Nanobody mutations against the PRD domain protein EF_0829/AHA_3910

This site on the Morganellaceae PRD domain protein EF_0829/AHA_3910 mixes greasy side chains with acids, histidines and an arginine, spread over helices and loops. A nanobody has to cover the nonpolar surface without stranding polar groups away from water. All structures and outcomes here are computer predictions, untested by experiment.

Target sequence: MVKNNLEPMEVTKELLLTISDRLKEIGSYTTNIQQQMMESHVKAMVLRAKTGELLPAVDKSLFTDISLESMQLAEQIINMLPGLAIEEAWLLSVHFEIARANS

Starting nanobody: QVQLQESGGGLVQPGGSLRLSCAASGSISNVFAVGWYRQTPGNQRELVATILFGLRPRYADSLKGRFTISRENAENTVYLQMNSLKPEDTAIYYCKYATWDESGGAVEYWGQGTQVTVSS

Here is the predicted structure of the unmutated complex.
């Protein structure tokens, strides 16, 4: 669990380093554009954890074919922040699944 | 602002084929998924096929092998090829795009729908 008193920028950097390490462990990588989109997503996710703002509803069926590996990584990352709904893991996992498809 | 329009529906005999298309108008960015859904009166929309960008297409189990989803990046168009049509495929077919918003959430865009009727 990331400390609740860290600034959003510092928390975002910590999460992105964790993601980078985990992707390297599974032989995956992001392209420049993919990385920019993922960083923007993680920044916004961190802010939602701080403010309590909720995500809009999302169609669960879009995520039925996300690999177990990508979903487990996403769950690990969201659990480093307090109070995030499971839908955060579904959306975050797309970034990891796309990275896996690069290799 | 994005508007989606389906075309290619109509009346077809059992065993026939149709190709549906879905064109997105305007500038669309940050799309991470496209899909086709269908709906009969009194029922919820059900998944037919999806593409998460970067992955192979996925289909509802009951439709595997008869339908093929594809995507044309240069035309901002997604297609559904429907072969070996059966009367139970009669429905309104909708396309959907899912895009990232600025906050890392999803915005879903639905088309207007196109009627497919398979008459025996």
């Amino acid at each position: 669990m990331v400390k609740n008193n860290l600034e959003p920028m510092e928390v975002t950097k910590e999460l992105l380093l964790t993601i980078s390490d985990r992707l390297k462990e599974i032989g995956s990588y992001t392209t420049n554009i993919q990385q920019q989109m993922m960083e923007s997503h993680v920044k916004a996710m961190v802010l939602r954890a701080k403010t309590g703002e909720l995500l809009p509803a999302v169609d669960k069926s879009l995520f039925t074919d996300i690999s177990l590996e990508s979903m487990q990584l996403a769950e690990q990352i969201i659990n480093m922040l307090p109070g995030l709904a499971i839908e955060e893991a579904w959306l975050l996992s797309v970034h990891f699944e796309i990275a896996r498809a690069n290799s | 602002q994005v508007q989606l329009q389906e075309s290619g529906g109509g009346l077809v005999q059992p065993g026939g084929s149709l190709r549906l298309s879905c064109a997105a108008s305007g500038s669309i960015s940050n799309v991470f998924a496209v899909g086709w859904y269908r709906q009969t009166p009194g029922n919820q929309r059900e998944l037919v096929a999806t593409i998460l960008f970067g992955l192979r297409p996925r289909y509802a189990d009951s439709l595997k092998g008869r339908f093929t989803i594809s995507r044309e990046n240069a035309e901002n168009t997604v297609y559904l090829q429907m072969n070996s049509l059966k009367p139970e495929d009669t429905a309104i077919y909708y396309c959907k795009y899912a895009t990232w918003d600025e906050s890392g959430g999803a915005v879903e865009y639905w088309g207007q729908g196109t009627q497919v009727t398979v008459s025996s």

Numbering runs sequentially along each chain, with no antibody scheme. Every mutation is in the binder, and each mutant is built from and compared with the working design, the best so far.

The mutant carrying L52->Y, K96->R, S103->A and E108->L is predicted to lose strength against the starting design. Binder L52 had rested against target I66 and V94, K96 paired with target D59, and S103 and E108 made hydrogen bonds. The mutant cannot be placed reliably on the target, so the cause stays open.

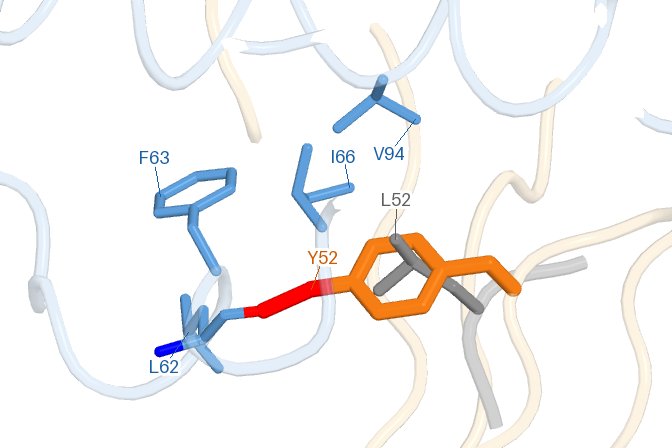
L52->Y near target L62, F63, I66 and V94, with the old side chain gray, the new one orange and the target blue. Here and below, any dashes link polar atoms that lie close in one sampled model; the discussion ignores those that don't recur across predictions.

For A106->P, predicted binding is sharply up. The CDR3 alanine only grazed target V58 and L91, whereas proline sits against target P56 and L91. Binder F32, A33 and F53 also gain nonpolar contacts, though W100 loses target L91. The ring probably both fills space and steadies the loop. This becomes the working design.

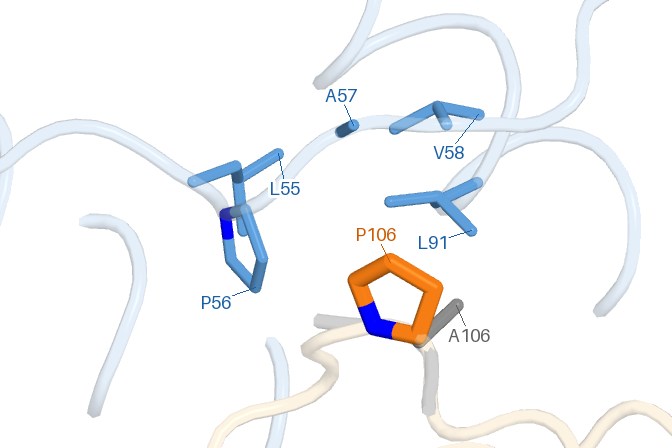
A106->P beside target L55, P56, A57, V58 and L91.

With T50->E, F53->S, D101->N and G104->I, the modelled hold is far looser. Binder F53 had leaned on target I98, while the other three made only glancing contact. No dependable complex emerges. A charge beside target L62 or bulk in place of glycine could hurt, but neither is tested alone.

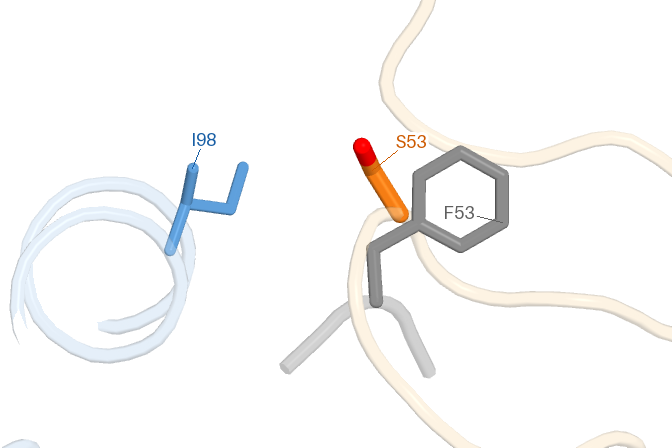
F53->S near target I98.

Introducing G54->P and G105->N is expected to raise binding. Both glycines hardly reached the target. Now the CDR2 proline lies against target E97, I98 and A101, and the CDR3 asparagine hydrogen-bonds to target R48. Binder W100 regains target L91 and P106 reaches target L55, while F53, L55 and E102 of the binder give up contacts. Both mutations join the working design.

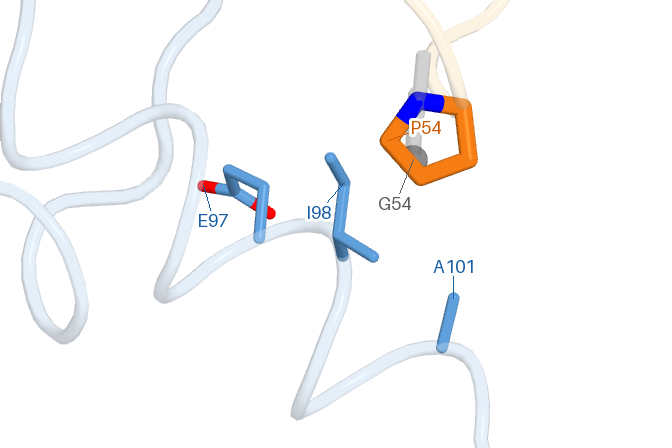
G54->P beside target E97, I98 and A101.

The mutant with F32->I and E108->N keeps about the predicted strength of the working design. In CDR1, isoleucine retains target V94 but lets go of F63. Asparagine removes a negative charge near target D59, yet binder K96 loses its salt bridge to that acid. Gains and losses may cancel, and neither mutation is kept.

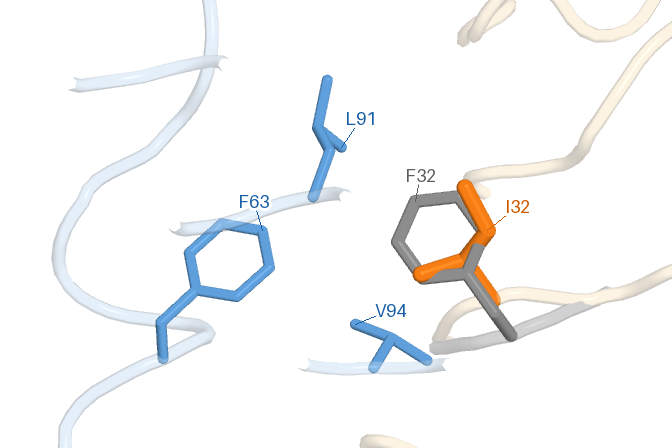
F32->I among target F63, L91 and V94.

For A33->S with R58->Y, computed binding is far down. Binder A33 had nestled against target L62, which serine merely brushes. Tyrosine touches target T64 as arginine did, while binder F32 and P106 lose target F63 and L55, respectively. A hydroxyl beside leucine, or a lost positive charge near an acidic loop, could be responsible.

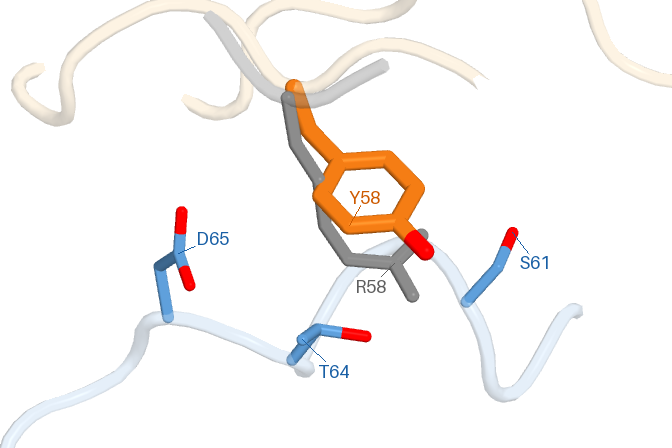
R58->Y near target S61, T64 and D65.

P106->T loosens the predicted hold. Threonine still meets target L91 but misses target L55, which proline covered. This single mutation suggests that the ring offers a fit and rigidity that a small, branched, polar residue lacks.

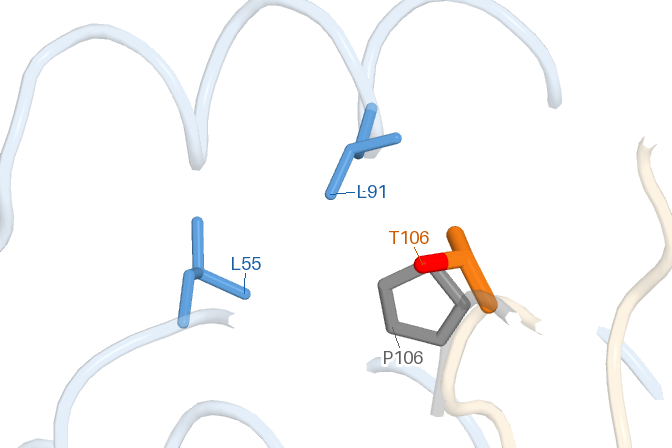
P106->T beside target L55 and L91.

Introducing R58->A and W100->V is predicted to lower binding greatly. Binder R58 had lain along target T64, and W100 spanned target M37, H41, L91, V94 and H95. Valine is too small to replace that broad ring, a likely cause, but the mutant has no trustworthy placement and the two mutations cannot be separated.

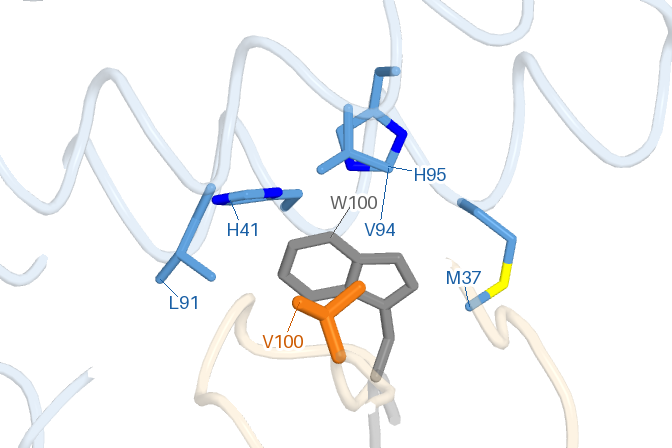
W100->V among target M37, H41, L91, V94 and H95.

The S103->D mutant holds roughly the same modelled strength. Serine and aspartate both skim target S40 and A44, so the added charge probably stays in water. Binder P106 picks up target P56, but the working design is unchanged.

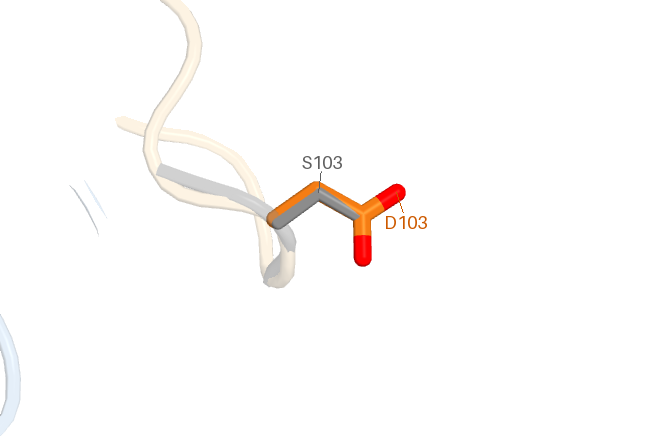
S103->D, with no target residue close enough to be drawn.

For K96->R with E102->F, predicted binding is down. Arginine preserves the lysine's salt bridge to target D59 and its contact with L62. Phenylalanine, like the glutamate before it, scarcely reaches target S40. These contacts do not explain the decline.

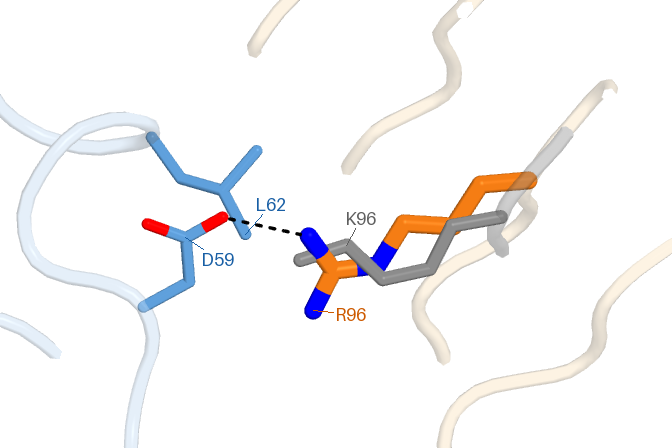
K96->R beside target D59 and L62.

With F32->I, R58->K, S103->D and E108->N, the computed hold is about as tight as before. Where arginine simply touched target T64, lysine hydrogen-bonds to it and forms a salt bridge with D65. Isoleucine again drops target F63, and binder W100 loses target V94. The new polar bonds bring no net gain, and the mutant is set aside.

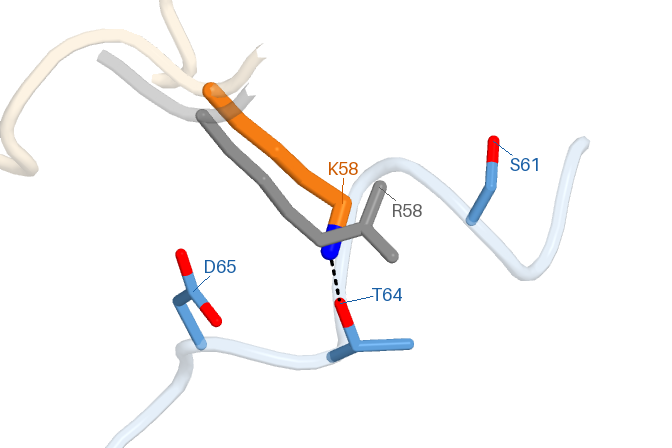
R58->K near target S61, T64 and D65.

Introducing F32->V, P54->K, L55->F and K96->A is expected to lower binding steeply. Valine loses target V94, and lysine abandons the surface that proline covered. Binder residue 55 shifts from target D65 and I66 to E97 and A101, and alanine cannot pair with target D59. Binder W100 also leaves target H41. New contacts from binder Y37 and T50 apparently cannot offset such scattered losses.

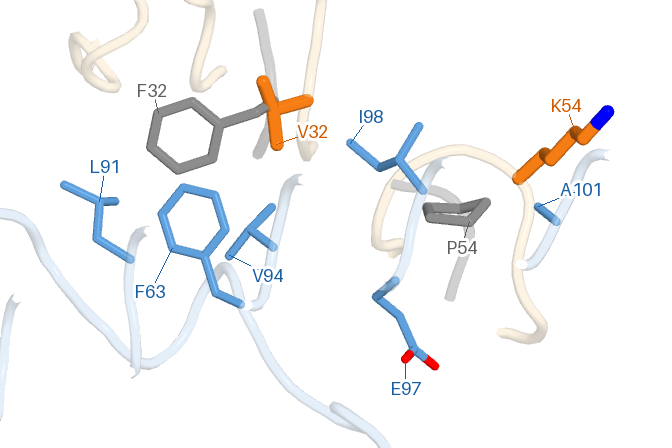
F32->V and P54->K with target F63, L91, V94, E97, I98 and A101.

The mutant with P54->G and S103->D loses predicted strength. Glycine gives up target E97 and I98 and only grazes A101, while aspartate stays peripheral. Since S103->D alone is neutral, the missing proline is the likely cause.

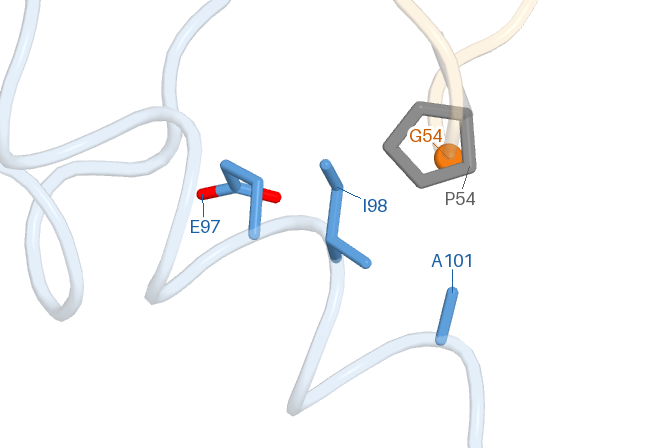
P54->G beside target E97, I98 and A101.

For F32->I, A98->L, S103->D and E108->N, modelled binding is up. Binder A98 just reached target L62, and leucine extends lightly to F63 and L91 as well. N108 hydrogen-bonds to the backbone of target A57, and binder L47 and L52 close in on target L62. The bridge from binder K96 to target D59 disappears. The other three mutations were neutral in earlier mutants, so leucine may tip the balance, perhaps using room left by the smaller I32, but it is never tested alone. All four enter the working design.

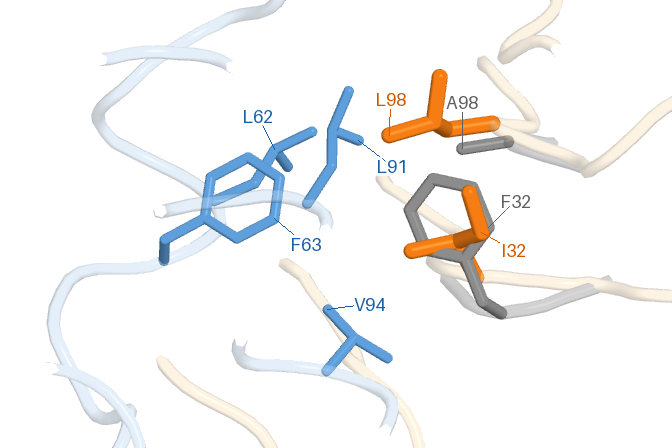
F32->I and A98->L among target L62, F63, L91 and V94.

F53->W leaves the predicted hold about the same. Phenylalanine lightly touched target V94 and I98, and tryptophan settles more fully against I98. Extra ring area seems to buy little here, and the mutation is not kept.

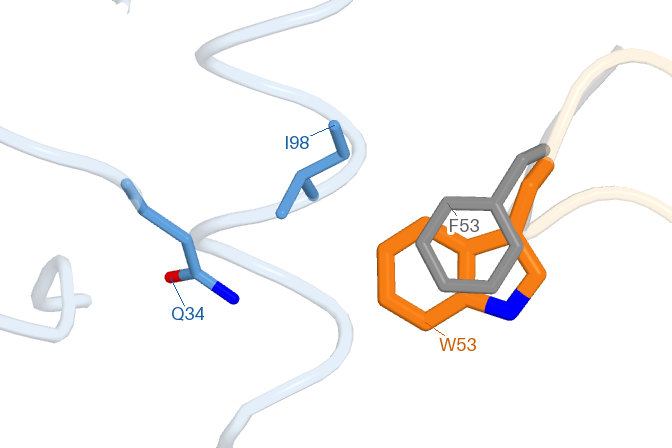
F53->W near target Q34 and I98.

Introducing N105->G and P106->A is predicted to lower binding. Glycine loses the hydrogen bond to target R48, and alanine keeps target L91 but releases L55 and P56. Binder A33 and L47 also slip off target L62. This agrees with the earlier preference for proline at 106 and leaves the asparagine's own share unresolved.

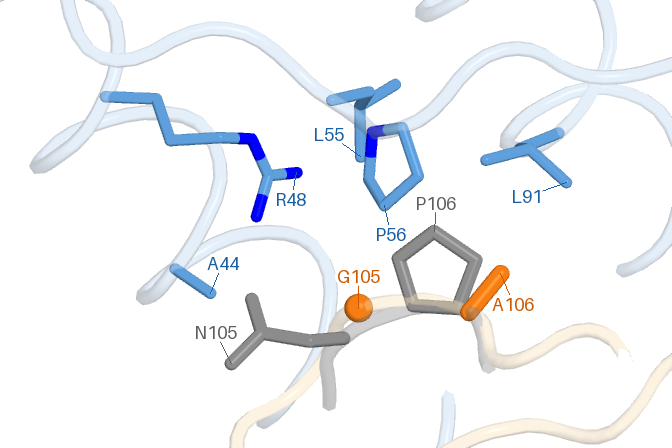
N105->G and P106->A with target A44, R48, L55, P56 and L91.

The best design overall carries F32->I, G54->P, A98->L, S103->D, G105->N, A106->P and E108->N. It is predicted to bind far better than the start, with a confidently modelled interface.

Final nanobody: QVQLQESGGGLVQPGGSLRLSCAASGSISNVIAVGWYRQTPGNQRELVATILFPLRPRYADSLKGRFTISRENAENTVYLQMNSLKPEDTAIYYCKYLTWDEDGNPVNYWGQGTQVTVSS

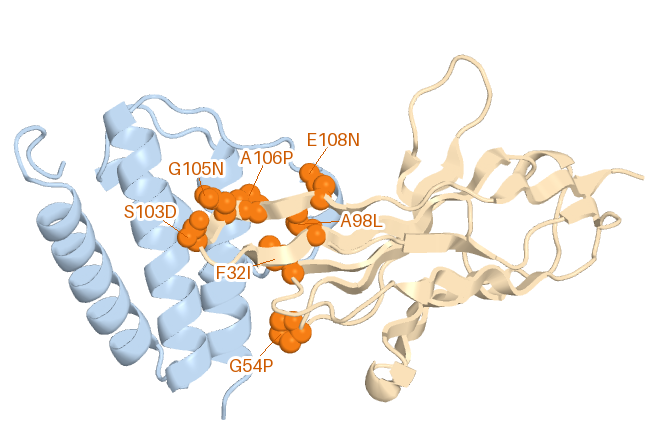
The final complex, with the target pale blue, the binder pale orange and side chains that differ from the start as orange spheres.

The predictions favor close nonpolar coverage of this target. The clearest preferences are for proline at binder 106, against target L55, P56 and L91, and at 54, against target E97, I98 and A101. Binder W100 spreads a large aromatic ring across target M37, H41, L91 and H95. Nonpolar side chains at binder 32, 33, 47, 52 and 98 gather around target L62, F63 and V94, though their separate contributions are unknown.

Around that core, the favored design has asparagines at binder 105 and 108 bonding to target R48 and the A57 backbone. Arginine or lysine suits binder 58 near target T64 and D65, 103 tolerates an acid, and the salt bridge from 96 appears dispensable. The predictions argue against replacing either proline and, less directly, against shrinking W100 or putting polar groups beside target L62. Additional contacts alone, as with tryptophan at binder 53, need not improve predicted binding.